Substitutions in a minibinder against an Aha1-like domain protein

The target is an Activator of Hsp90 ATPase homologue 1/2-like C-terminal domain-containing protein, possibly just one domain of it, with this sequence: MNTADFTTTILVSQSPEEVFNAVTNVRGWWSEEIEGNTAAQNDQFDYHYEDVHRCKIELIEVIPNQKVVWLVKENYFNFTEDKTEWTGTKPTFEITAKDGKTELRFTHFGLTSEYECFEICRGAWTNYIQNSLKKLIETGKGEPNATGKPQTENEKRLSKS

The starting binder is an 82-residue helical minibinder: QRREELRREAREYLRMIEEAEREKAAAEAMFEAELQRLAAQGGRAGAEAMEELKWQSNRAGMPFWLRIEVLKALLRRVLRKL

The site on the target combines a helical face (Ile120, Gly123, Ala124, Asn127, Tyr128), strand residues Tyr49 and Val52, and loops that include Phe79 to Glu81 and Lys141 to Ala146. The binder meets it mainly through its second helix. All structures and binding effects here are computed, not measured. Each trial makes a substitution in the working design, the best binder so far, and is compared with it.

Trial 1 is R67Y, in the second helix, where Arg67 has no steady contact with the target. As a result of the substitution, predicted affinity falls sharply. The variant has no reliable pose, so contacts cannot explain the loss. The arginine may matter for the binder's own structure or charge.

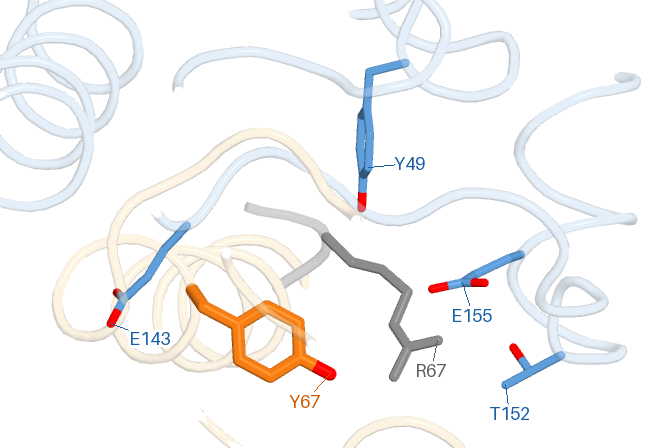
R67Y laid onto the earlier pose near target Tyr49, Glu143, Thr152 and Glu155, with the old side chain gray, the new one orange and target residues blue. Dashes in these pictures mark polar contacts in a single prediction; only those that persist from model to model count as bonds in the text.

Trial 2, E19S, replaces a first-helix glutamate that makes no lasting target contact. Modelled affinity is greatly diminished relative to the working design. No placement on the target is convincing. Serine favors helices less than glutamate does and cannot form its salt bridges, so the binder itself may be destabilized.

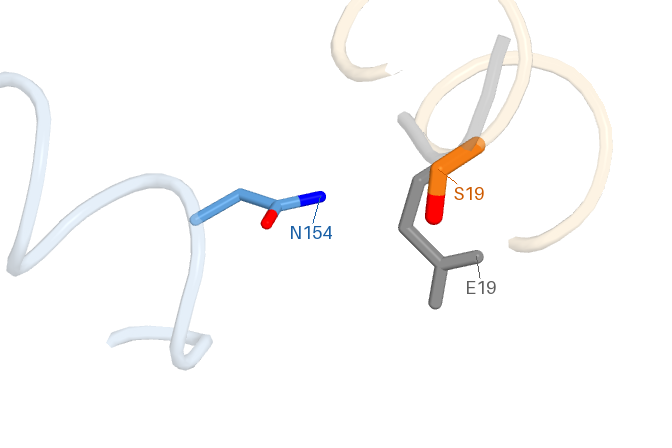
E19S laid onto the earlier pose, with target Asn154.

Trial 3 is W65F. The binder's Trp65 lies against Gly123 and Ala124 on the target helix. Taken alone, this variant is predicted to bind far less tightly, and its pose is uncertain. Glycine and alanine leave a shallow patch that a broad indole can cover, and the smaller phenyl ring probably covers it less well.

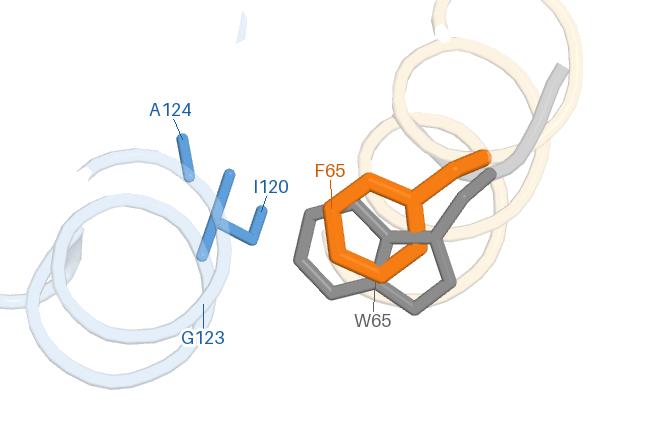
W65F with target Ile120, Gly123 and Ala124.

Trial 4, E19R, reverses the charge of the binder's noncontacting Glu19. The computed outcome for engagement of the target is a loss, again without a dependable pose. Arginine suits helices, so helix preference alone cannot explain both results here. Both substitutions remove a negative charge, which may pair with the binder's nearby Arg15 or Arg22.

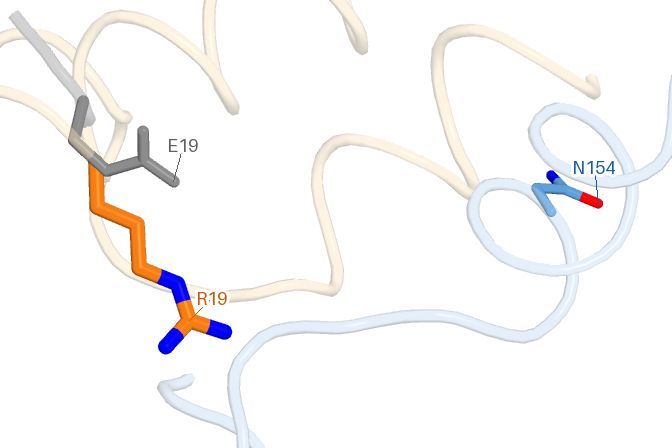
E19R with target Asn154.

Trial 5 is R15Q, which neutralizes a first-helix arginine with no steady target partner. The variant is expected to bind less tightly than the working design. It settles into no trustworthy pose, leaving the cause open, though lost charge pairing within the helix is plausible.

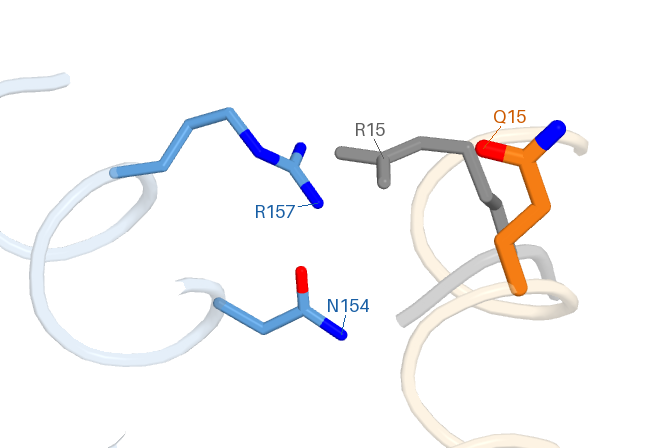
R15Q with target Asn154 and Arg157.

Trial 6, L74A, shortens a second-helix leucine that rests on target Phe79 and Leu158. With this substitution, predicted affinity drops steeply, and the binder cannot be placed with confidence. Alanine's methyl group is probably too short to reach the phenylalanine ring, leaving a gap in the hydrophobic packing.

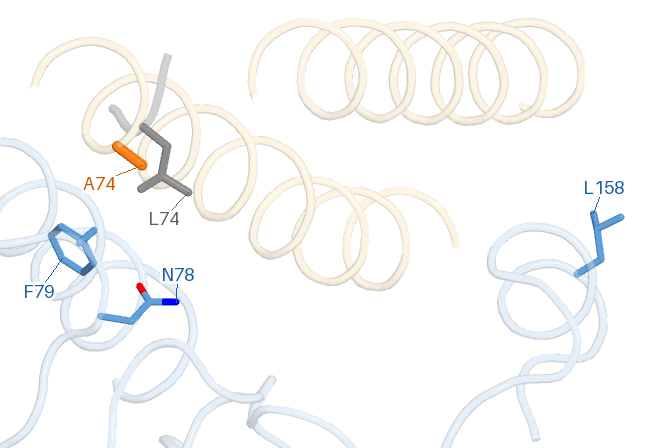
L74A with target Asn78, Phe79 and Leu158.

Trial 7 is E69V. The binder's Glu69 leans on target Ile120. Computed affinity is much reduced, and no reliable pose emerges. Valine might seem a natural partner for isoleucine, but glutamate can pack with its methylene groups while keeping its charge in water. Valine is shorter and less comfortable in a helix, and either could matter.

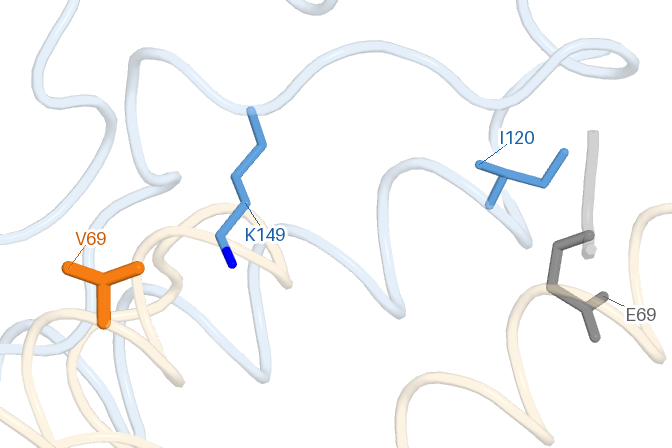
E69V laid onto the earlier pose, with target Ile120 and Lys149.

Trial 8 is P63N. The binder's Pro63 packs against target Tyr49 and hydrogen-bonds to it through the backbone. Taken alone, the variant is predicted to bind more tightly, and it becomes the working design. Asn63 only grazes Tyr49, and the pose shifts. Binder Trp55 now lies on target Lys135 and Glu143, and binder Arg59 gains a salt bridge to Glu143. In exchange, binder Glu52 and Trp55 let go of target Lys141, and Trp55 loses its hydrogen bond to the target's Gly142 backbone. The benefit may come from removing proline's backbone constraint and letting the helix reseat.

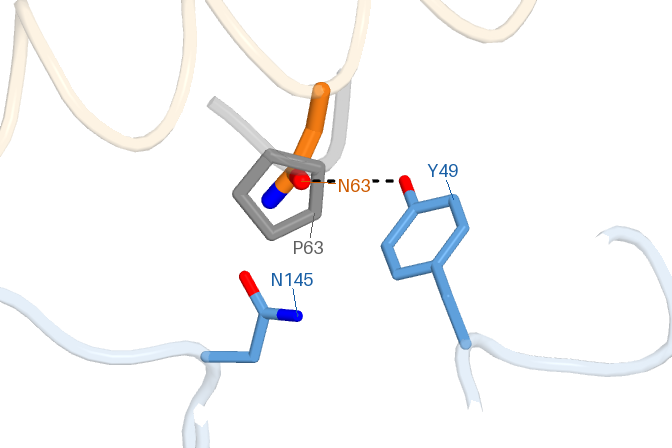
P63N with target Tyr49 and Asn145.

Trial 9, A27I, enlarges a first-helix alanine that has no regular contact with the target. Predicted engagement is essentially unchanged, and the substitution is not kept. Ile27 finds no partner either. Elsewhere, binder Glu52 approaches the like-charged target Glu143, and binder Met62 leaves target Ala124. Position 27 apparently has room for hydrophobic bulk but gains nothing from it.

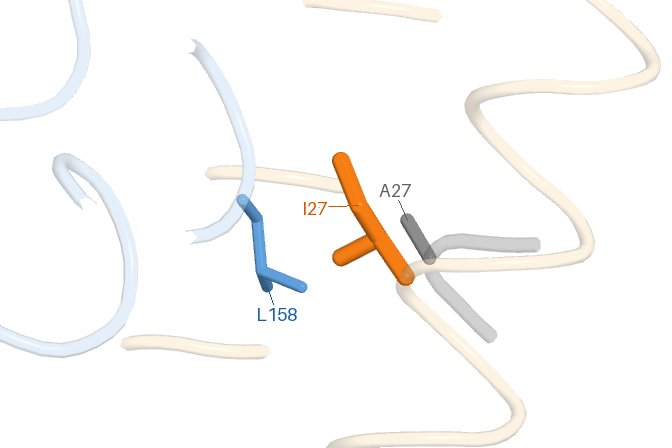
A27I with target Leu158.

Trial 10 is F64L. Phe64 sits in the binder's second helix without steadily touching the target. The variant is expected to bind about as tightly as the working design, which stays as it is. Leu64 also stays off the target. The pose moves, with binder Asn58 hydrogen-bonding to target Asn131 and binder Arg59 packing on target Glu143 as Trp55 leaves it. An aromatic ring seems unnecessary here.

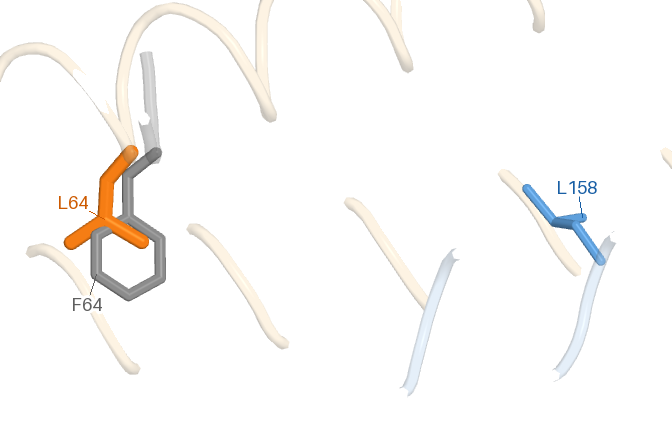
F64L with target Leu158.

Trial 11, L66G, removes the binder side chain at position 66, which packs against target Tyr49. As a result, modelled affinity decreases. Gly66 makes no lasting contact, the pose shifts, and binder Met62 comes off target Ala124. Glycine probably costs both hydrophobic cover for the tyrosine and stiffness in the helix.

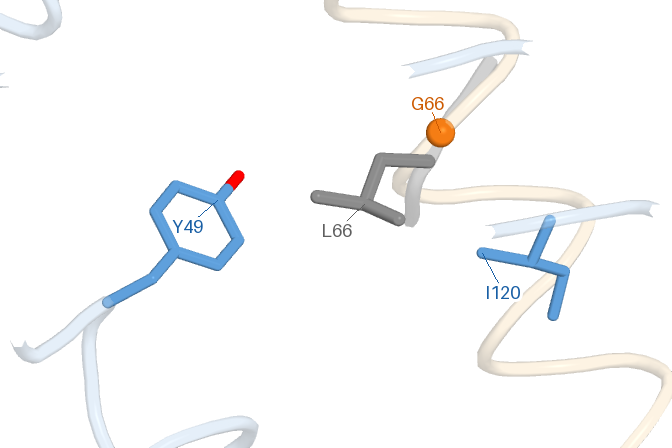
L66G with target Tyr49 and Ile120.

Trial 12 is A27T, at the binder's Ala27, which has no steady target contact. Predicted affinity is greatly diminished. Thr27 makes no contact either, but the pose changes and binder Trp55 loses target Glu143, which hardly explains so large an effect. Isoleucine is larger and also beta-branched, yet was tolerated, so the likelier culprit is threonine's hydroxyl, perhaps disturbing packing within the binder.

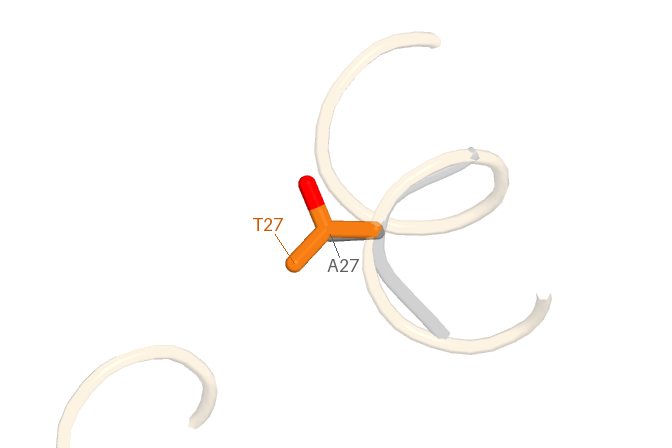
A27T, with the old binder laid onto the new pose and no target residue close enough to draw.

Trial 13, F64V, puts a small branched side chain in place of the binder's noncontacting Phe64. On its own, this variant is predicted to bind less tightly. Val64 does not engage the target, and binder Arg59 gains a hydrogen bond to the backbone of target Pro144, so contacts do not account for the loss. Since leucine was tolerated, the position may need more bulk or a better helix former than valine.

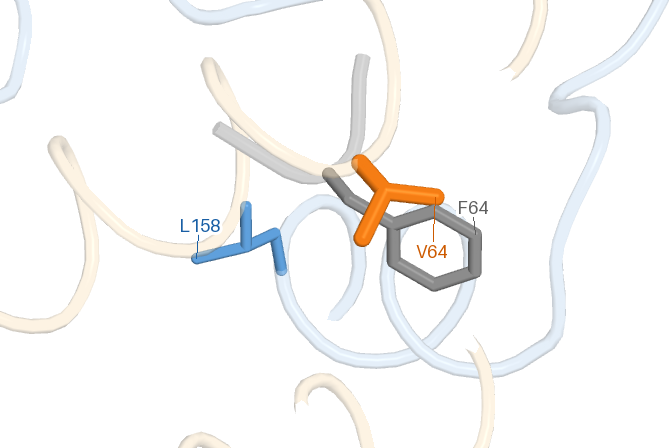
F64V with target Leu158.

Trial 14 is M62N. In the working design, Met62 packs on target Ala124 and Asn127. The computed outcome for engagement is a large improvement, and the variant, P63N/M62N, becomes the working design. Asn62 hydrogen-bonds to target Asn127 and Tyr128. The pose shifts, restoring the salt bridge from binder Glu52 to target Lys141, along with Trp55's packing on Lys141 and its hydrogen bond to the Gly142 backbone. Binder Trp55 leaves target Lys135, binder Trp65 leaves target Ile120, and the salt bridge from binder Arg59 to target Glu143 is lost. A short amide probably satisfies polar groups that methionine merely covered, and may let the helix sit better against the loop.

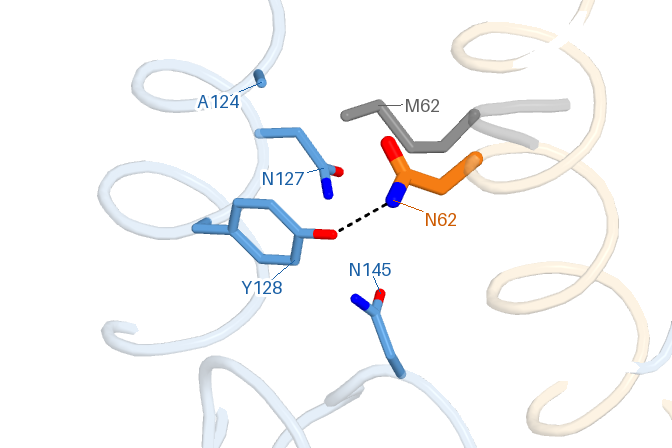
M62N with target Ala124, Asn127, Tyr128 and Asn145.

Trial 15, M30E, puts a charge in the first helix, where Met30 has no steady target contact. The variant is expected to bind about as tightly as the working design and is not kept. Glu30 finds no target partner, while binder Arg77 comes near the like-charged target Lys83. Position 30 is probably exposed enough to accept either side chain.

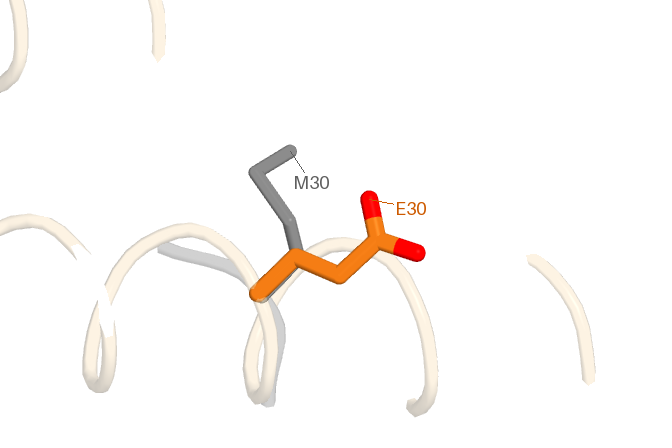
M30E, with no target residue close enough to draw.

The best design overall carries M62N/P63N. It has a confidently modelled interface and is predicted to bind far better than the starting binder. Its sequence is: QRREELRREAREYLRMIEEAEREKAAAEAMFEAELQRLAAQGGRAGAEAMEELKWQSNRAGNNFWLRIEVLKALLRRVLRKL

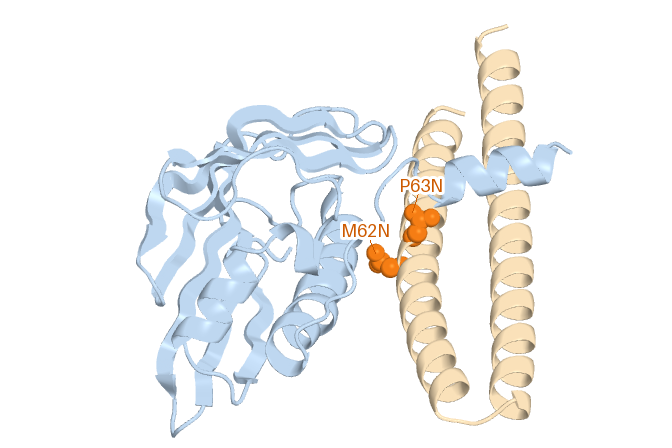
The whole final complex, with the target pale blue, the binder pale orange and the side chains that differ from the start as orange spheres.

For this target, the predictions favor a helix with a polar center and well-filled packing beside it. Binder position 62 does best with a short amide that hydrogen-bonds to target Asn127 and Tyr128. Asparagine is also preferred to proline at 63, and in the final model it hydrogen-bonds to target Tyr49. The packing calls for a broad tryptophan at 65 over target Gly123, leucine at 66 against Tyr49, a long side chain such as glutamate at 69 on Ile120, and leucine at 74 on Phe79. Smaller replacements at each of these positions lower predicted affinity.

Other contacts appear in the final model but are untested by substitution. Binder Glu52, Trp55, Asn58 and Arg59 hold the target's Lys141 to Ala146 loop, with Arg59 also pairing with target Glu32. Binder Val70 and Ala73 add packing on target Phe79, and binder Arg77 forms a salt bridge with target Glu116.

The predictions also warn against treating noncontacting positions as free. They favor keeping the binder's charged Arg15, Glu19 and Arg67, a nonpolar residue at 27, and a sizeable hydrophobic one, phenylalanine or leucine rather than valine, at 64.